The starting design was a 125-residue nanobody modelled against a LysR-family regulatory helix-turn-helix protein from Oxalobacteraceae. It sat on a mostly helical surface, which it met mainly through CDR2 and CDR3. All structures described here were computed, and each verdict came from a prediction of interface quality, with no affinity ever measured.

The target sequence was: MDTKWVEDFICLADTRSFSRSASARHSSQSAFSRRIQSLETWLGTELVDRSSMPPTLTPAGRHFHGIAINLVKQLNQFRNGLGNE

The starting nanobody sequence was: QVQLVESGGGLVQTGGSLRLSCAASGRISDDYSMGWFRQAPGKEREFVSSIFLMLGWTFYANSVKGRFTISRDNAKNTVYLQMNSLKAEDTAVYYCAARDITIPLDDGGEEDYYWGQGTQVTVSS

Predicted complex (target, then binder):
Amino acid sequence: MDTKWVEDFICLADTRSFSRSASARHSSQSAFSRRIQSLETWLGTELVDRSSMPPTLTPAGRHFHGIAINLVKQLNQFRNGLGNE
Amino acid sequence: QVQLVESGGGLVQTGGSLRLSCAASGRISDDYSMGWFRQAPGKEREFVSSIFLMLGWTFYANSVKGRFTISRDNAKNTVYLQMNSLKAEDTAVYYCAARDITIPLDDGGEEDYYWGQGTQVTVSS
Repeated sequence: MDTKWVEDFICLADTRSFSRSASARHSSQSAFSRRIQSLETWLGTELVDRSSMPPTLTPAGRHFHGIAINLVKQLNQFRNGLGNE
Repeated sequence: QVQLVESGGGLVQTGGSLRLSCAASGRISDDYSMGWFRQAPGKEREFVSSIFLMLGWTFYANSVKGRFTISRDNAKNTVYLQMNSLKAEDTAVYYCAARDITIPLDDGGEEDYYWGQGTQVTVSS
């Protein structure tokens, strides 16, 4: 598991667009989609329902979204604390 | 309990530039996304651009990519939309919006936003 997959998912959850998320992550749409699929494979569950337009989160995706935000937030807080202390 | 105030709208010729500002009051933290939507007469409100305050990530609608730039002033709880190479189809009321990103969007999406009152942008040929 790569922590960048978590950041990719946060981006997708907010934009509900693979195209906009890939652009923001400086990636092709196919590479971005593969990283989302890799995260889903590692977690053992689908996070995104691709049958919808725009894509929506599955129930597991909604749950994981909160976990993902807290993970990134705690890492940022630690990094910033090193700079401020 | 977030209040948003837009400024910087006006009349401009095709090819010109404008800079919109949105100042947030109340409790805005890095947990928020701030951005811009627009609504032309007879059309639905559409997404223009946003920025995640925690990570600095920026997002753009395809119709404005390369022409518009969103930025923030960390010290002032203010975001800016620099609009270059303006076209007639950019004519709309531009609304500042803010959302707590720790709450995922649902099907009712716009209910999760705080909205400004809007500023008119008119692009004449």

Residues are numbered sequentially along each chain, without an antibody numbering scheme. In the binder's CDR2, F52 lay against target I10 and D14, W57 covered target E7, I10, C11 and R25, and F59 rested on target C11, T15 and A24. M54 and L55 of the same loop met target K73 and V72, respectively, and framework F47 touched target R20. In CDR3, I101 and T102 leaned on target I69, P104 on target H65 and L105 on target R16, with a backbone hydrogen bond joining I101 to H65. Salt bridges linked binder D31 to target K73 and binder R99 to target D14.

The first mutant, L105→M in CDR3, left computed binding about the same. Methionine kept the leucine's contact with target R16, added a backbone hydrogen bond to it and reached target D14. These additions brought no clear advantage, and the starting design remained the running best.

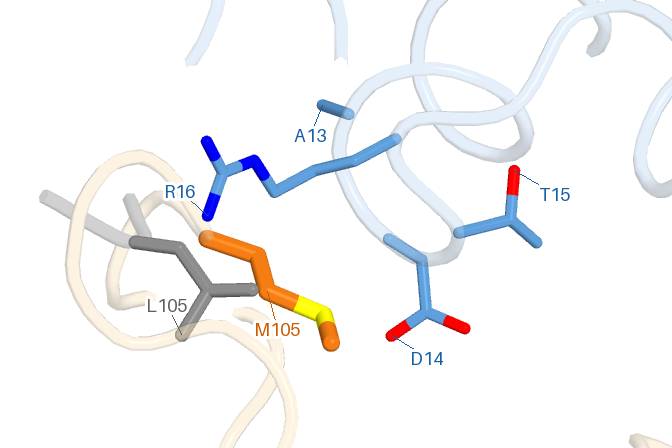
L105→M is shown near target A13, D14, T15 and R16, with the old side chain gray, the new one orange and target residues blue. Only one of the repeated predictions is pictured each time, with dashes for its possible hydrogen bonds; the discussion ignores those that don't recur across predictions.

F59→D in CDR2, combined with I101→N in CDR3, was predicted to impair binding. The phenylalanine had covered target C11, T15 and A24, and the isoleucine had lain against target I69. The mutant could not be placed reliably. Polar side chains probably suited these largely nonpolar patches poorly, although the effects of the two mutations could not be separated.

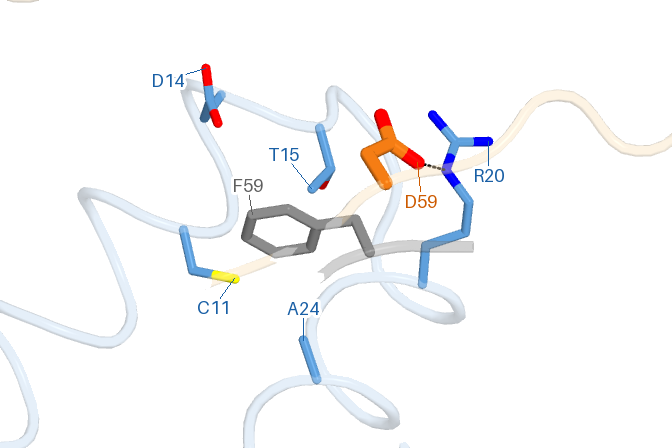
F59→D is shown with target C11, D14, T15, R20 and A24.

With S29→D in CDR1 and M54→L in CDR2, predicted affinity increased. Methionine had touched only target K73, whereas leucine also reached I69 and V72, though binder T102 lost its contact with I69. Binder position 29 had no persistent partner before or after. A better fit of leucine to the hydrophobic helix face was a plausible cause, but neither mutation was tested alone. Both entered the running best.

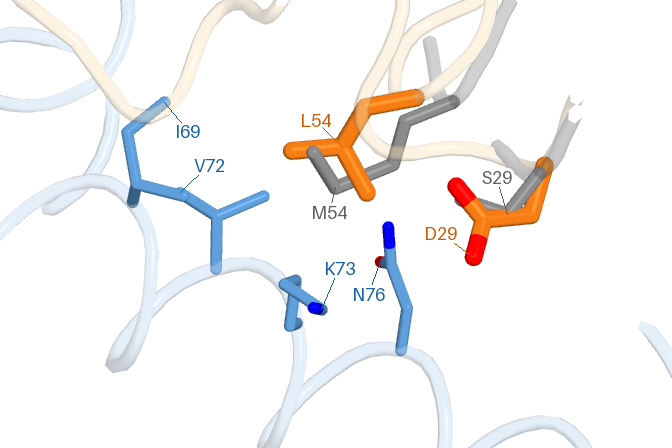
M54→L and S29→D are shown with target I69, V72, K73 and N76.

Computed binding went up with P104→L in CDR3. Proline had met only target H65, while leucine extended to target L57 and R62 as well. The longer side chain probably filled a patch that the compact ring could not span, since even arginine offers a hydrocarbon stem to pack against. This mutation was carried forward.

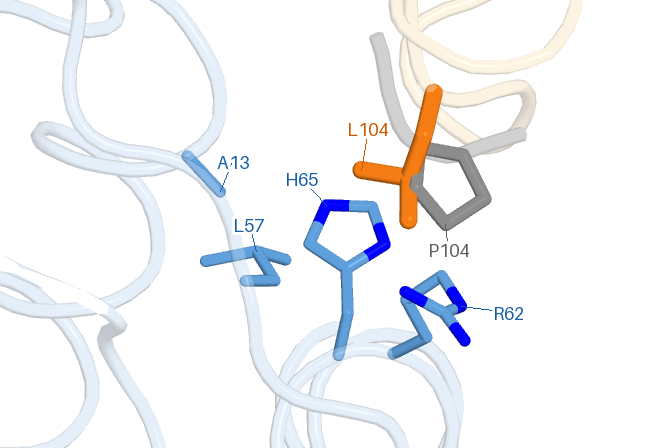
P104→L is shown beside target A13, L57, R62 and H65.

R99→G in CDR3 was expected to hurt binding greatly. Glycine removed the side chain that had formed the salt bridge with target D14, and no dependable arrangement of the complex emerged. The lost charge pair was the likely cause, perhaps compounded by a more flexible loop.

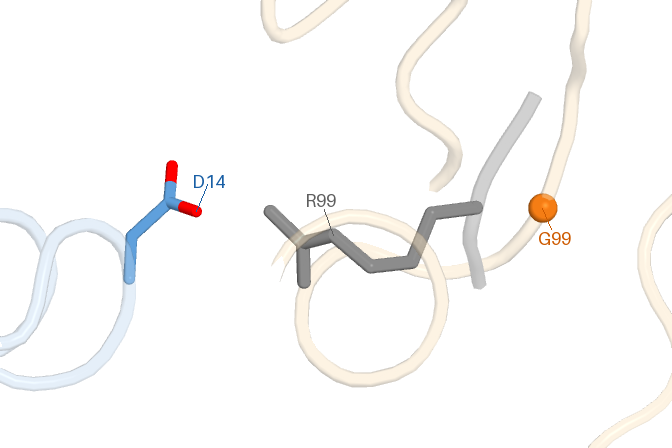
R99→G is shown opposite target D14.

The CDR3 mutant I101→L was far inferior to the running best by the score. Isoleucine had rested on target I69, but with leucine the binder's placement became uncertain. Because the two residues match in size and differ in branching, the result suggested that hydrophobicity alone was insufficient here and that shape mattered.

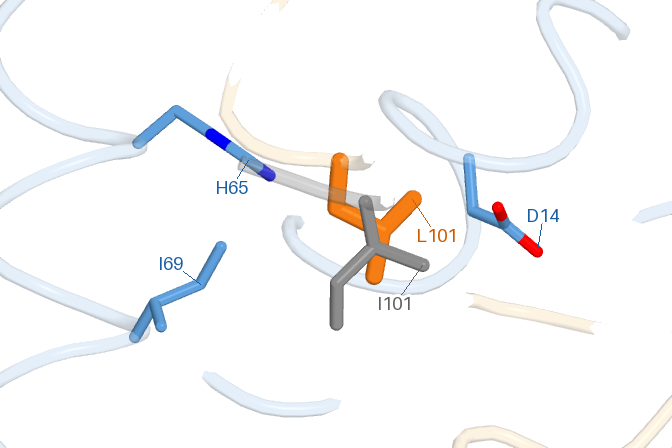
I101→L is shown with target D14, H65 and I69.

Predicted affinity decreased sharply with L54→V in CDR2. Leucine had spanned target I69, V72 and K73, and the mutant gave no trustworthy model for comparison. Valine, which is shorter and branches next to the backbone, may have been unable to cover the same stretch of helix.

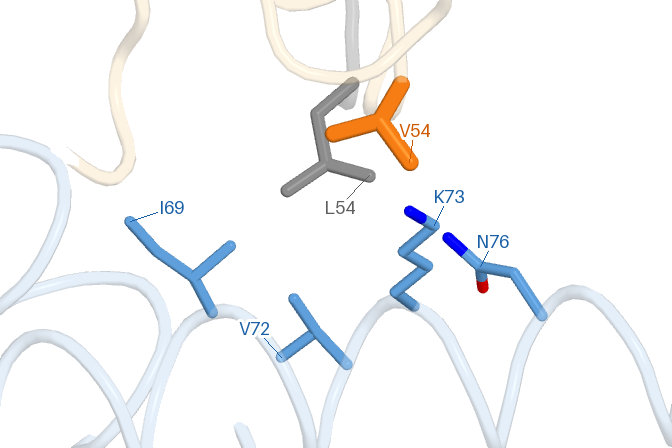
L54→V is shown near target I69, V72, K73 and N76.

F59→W in CDR2 was predicted to impair binding severely. In the running best, phenylalanine lay on target T15 and A24, whereas the tryptophan mutant had no well-defined binding mode. The larger ring system may not have fitted at this site, despite keeping its aromatic character.

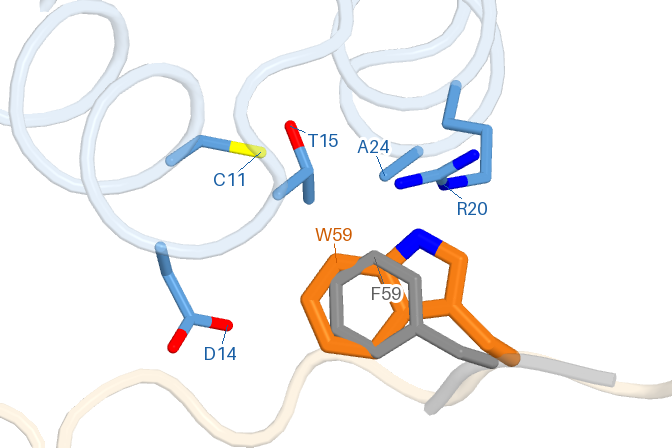
F59→W is shown among target C11, D14, T15, R20 and A24.

After D31→S in CDR1, computed binding went down steeply. Aspartate had paired with target K73, and without it the complex could not be modelled with confidence. Serine is polar but uncharged, so the result pointed to a need for negative charge opposite the lysine.

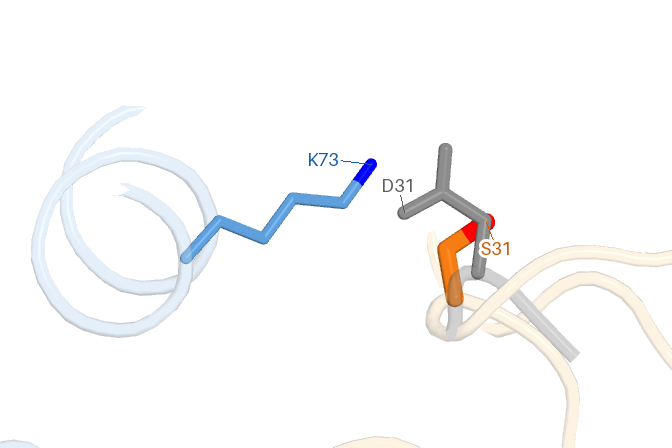
D31→S is shown opposite target K73.

The mutant carrying D31→R in CDR1 and D106→N in CDR3 was far inferior by the score. Binder D31 had bridged to target K73, while D106 had only grazed target R16, and the new contacts could not be established. Repulsion between arginine and the lysine would agree with the serine result, although neutralizing D106 may also have contributed.

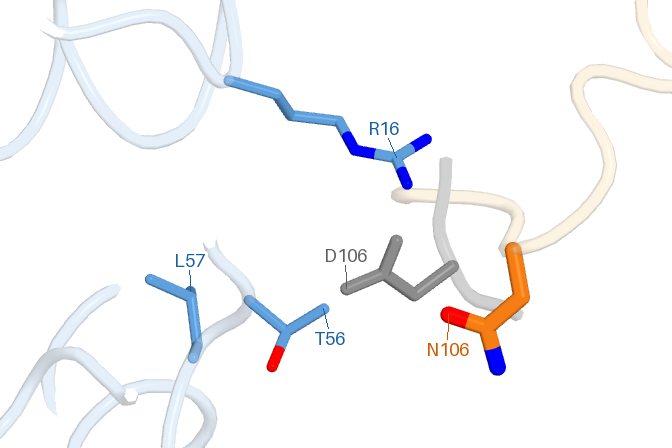
D106→N, laid onto the earlier design's pose, is shown with target R16, T56 and L57.

Together, the CDR3 mutations I101→F and L105→F were expected to hurt binding badly. Binder F101 kept target I69 and reached I10 and D14, while F105 traded packing against target R16 for a backbone hydrogen bond. Binder D29 gained a salt bridge to target K73, but binder F52 lost target D14 and L54 lost target I69. The ring at 101 may have displaced its CDR2 neighbours, though its effect was not isolated.

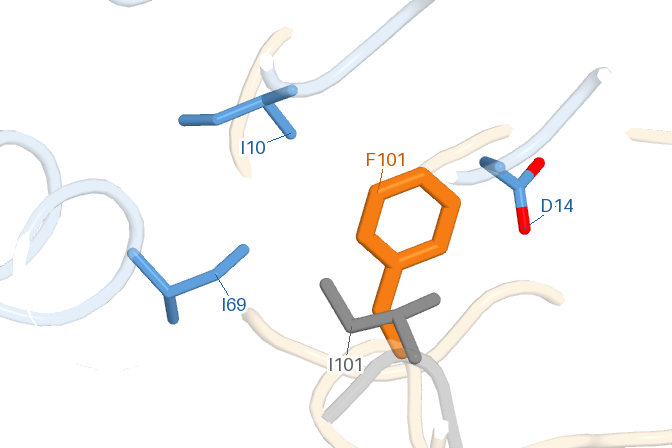
I101→F is shown with target I10, D14 and I69.

R99→H with L104→S, both in CDR3, produced a large decrease in predicted affinity. The original residues had supplied the salt bridge to target D14 and the packing on target L57, R62 and H65, and the mutant found no convincing position. Histidine is shorter than arginine and mostly neutral, and serine offers little nonpolar surface, so either mutation could have been responsible.

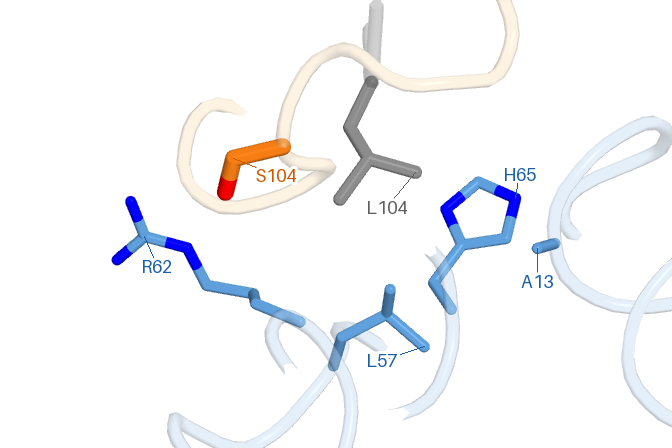
L104→S is shown beside target A13, L57, R62 and H65.

Computed binding went down with F59→G in CDR2. Glycine kept no lasting contact where the ring had covered target T15 and A24. Binder W57 picked up target A24, but binder L54 lost target I69. Taken with the tryptophan result, this suggested that phenylalanine was close to the size the site preferred.

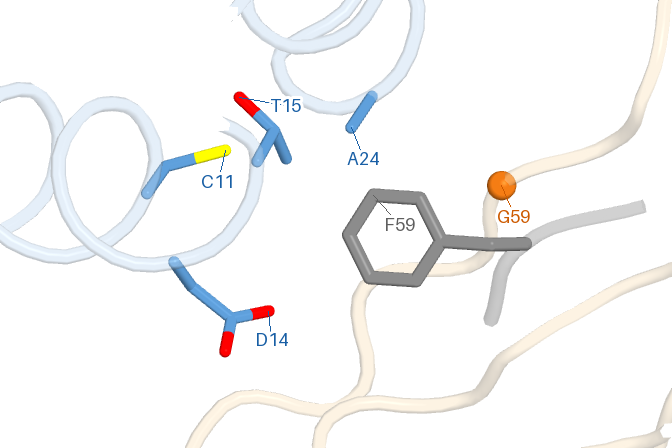
F59→G is shown with target C11, D14, T15 and A24.

W57→L in CDR2, paired with D112→Y in CDR3, was predicted to improve binding. The binder's new L57 kept target C11 and gained A24, giving up E7, I10 and R25. Binder L54 now reached target I10 and formed a backbone hydrogen bond to target N76, binder D29 bridged to target K73, and binder L55 left target V72. Position 112 made no stable target contact in either form. The smaller residue at 57 may have let CDR2 settle differently, but an indirect effect of the tyrosine could not be excluded. Both mutations joined the running best.

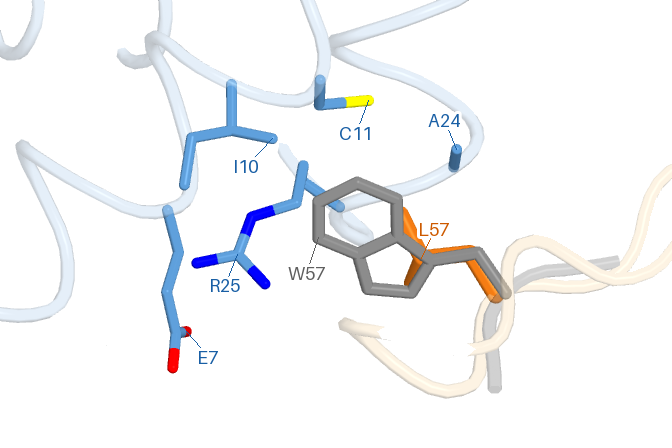
W57→L is shown with target E7, I10, C11, A24 and R25.

On this new background, L54→V was far inferior by the score. Valine retained target V72 and K73 and the backbone hydrogen bond to N76, but missed I10 and I69. Binder F52 also lost target I10, and binder L55 lost target C11. This supported the earlier inference that valine lacked the reach of leucine.

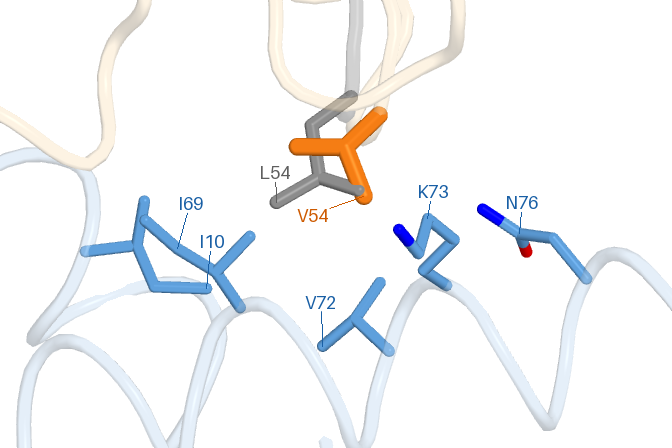
L54→V is shown with target I10, I69, V72, K73 and N76.

I101→H in CDR3 decreased predicted affinity greatly. Histidine abandoned target I69 to lie against target D14 and hydrogen-bond to it, while binder F52 lost D14 and binder L54 lost target I10. The new polar bond apparently did not compensate for the disturbed packing.

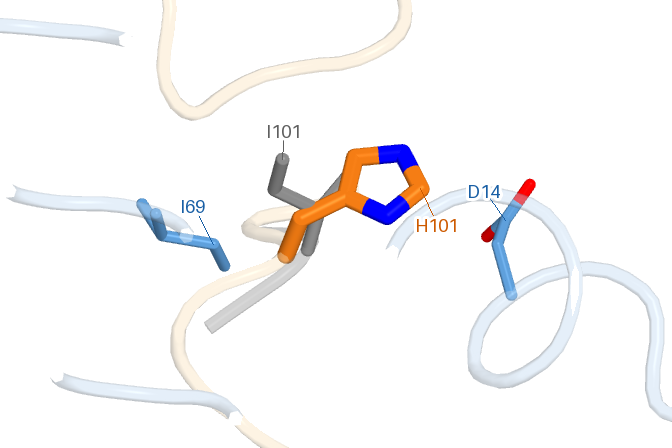
I101→H is shown near target D14 and I69.

L54→Y in CDR2 was expected to hurt binding severely. Leucine had nestled among target I10, I69, V72 and K73, and the tyrosine mutant could not be positioned with any certainty. A long, rigid ring with a polar tip was probably too much for this space.

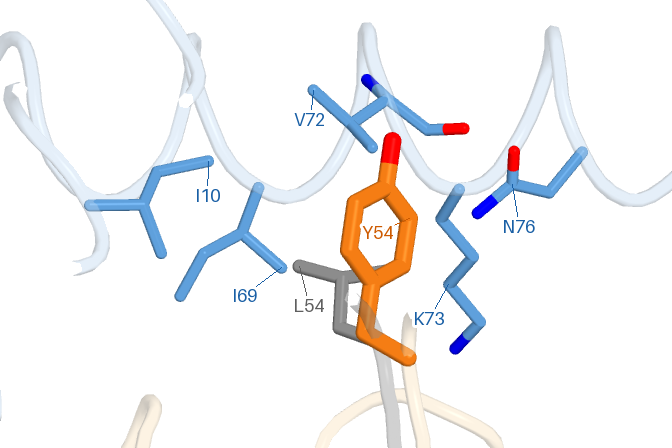
L54→Y, laid onto the earlier design's pose, is shown with target I10, I69, V72, K73 and N76.

When F59→T in CDR2 was combined with L104→F in CDR3, computed binding went down sharply. Threonine lost target T15 and A24, while F104 kept target L57 and R62 but exchanged H65 for R16. Target K73 also lost its salt bridge with binder D29 and its packing with binder D31. Removing the ring at 59 probably contributed, as the glycine mutant implied, but each mutation's share remained unknown.

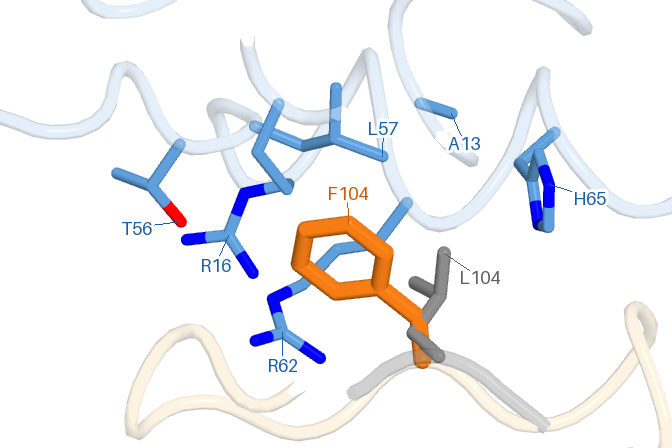
L104→F is shown with target A13, R16, T56, L57, R62 and H65.

L104→I in CDR3 left predicted affinity essentially unchanged. Isoleucine met target L57, R62 and H65 just as leucine had, suggesting that branching mattered less here than at binder position 101. The running best kept its leucine.

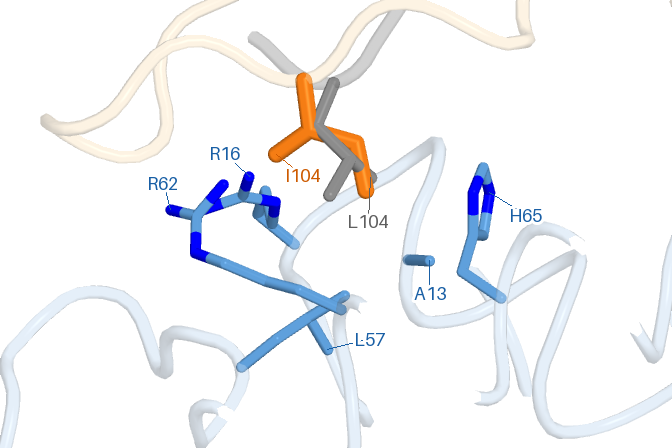
L104→I is shown with target A13, R16, L57, R62 and H65.

The best design overall carried S29→D, M54→L, W57→L, P104→L and D112→Y. It was far superior to the starting design by the score, although its interface was predicted with only moderate confidence.

Its sequence was: QVQLVESGGGLVQTGGSLRLSCAASGRIDDDYSMGWFRQAPGKEREFVSSIFLLLGLTFYANSVKGRFTISRDNAKNTVYLQMNSLKAEDTAVYYCAARDITILLDDGGEEYYYWGQGTQVTVSS

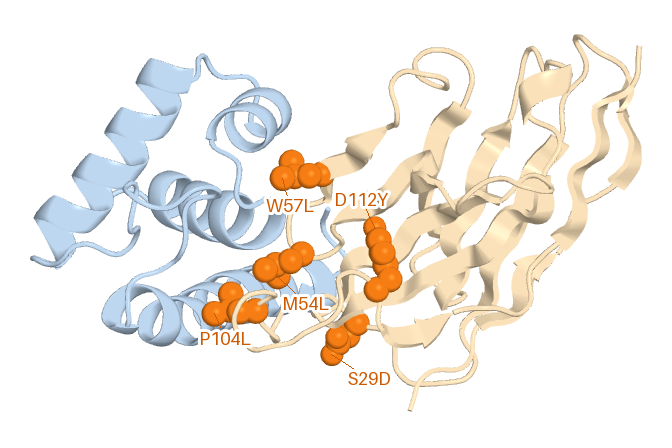
The whole final complex is shown with the target pale blue, the binder pale orange and the side chains that differ from the start as orange spheres.

Against this target, the predictions favored a closely fitted hydrophobic centre. Binder position 54 did best with leucine, which spanned target I10, I69, V72 and K73, and position 101 with isoleucine against target I69. Phenylalanine was preferred at binder position 59, over target T15 and A24, and either leucine or isoleucine suited position 104, against target L57, R62 and H65. Leucine at binder position 57 was favored only as part of a pair of mutations, and binder F52 and L55 added packing but were never varied.

Around this centre the predictions favored complementary charges, above all binder R99 opposite target D14 and binder D31 opposite target K73. The final model also paired binder D29, D106 and D107 with target K73, R16 and R62, respectively, though none was tested alone. The predictions argued against removing the charge at binder position 31 or 99, placing valine or tyrosine at 54, enlarging or deleting the ring at 59, and replacing the isoleucine at 101, even with leucine.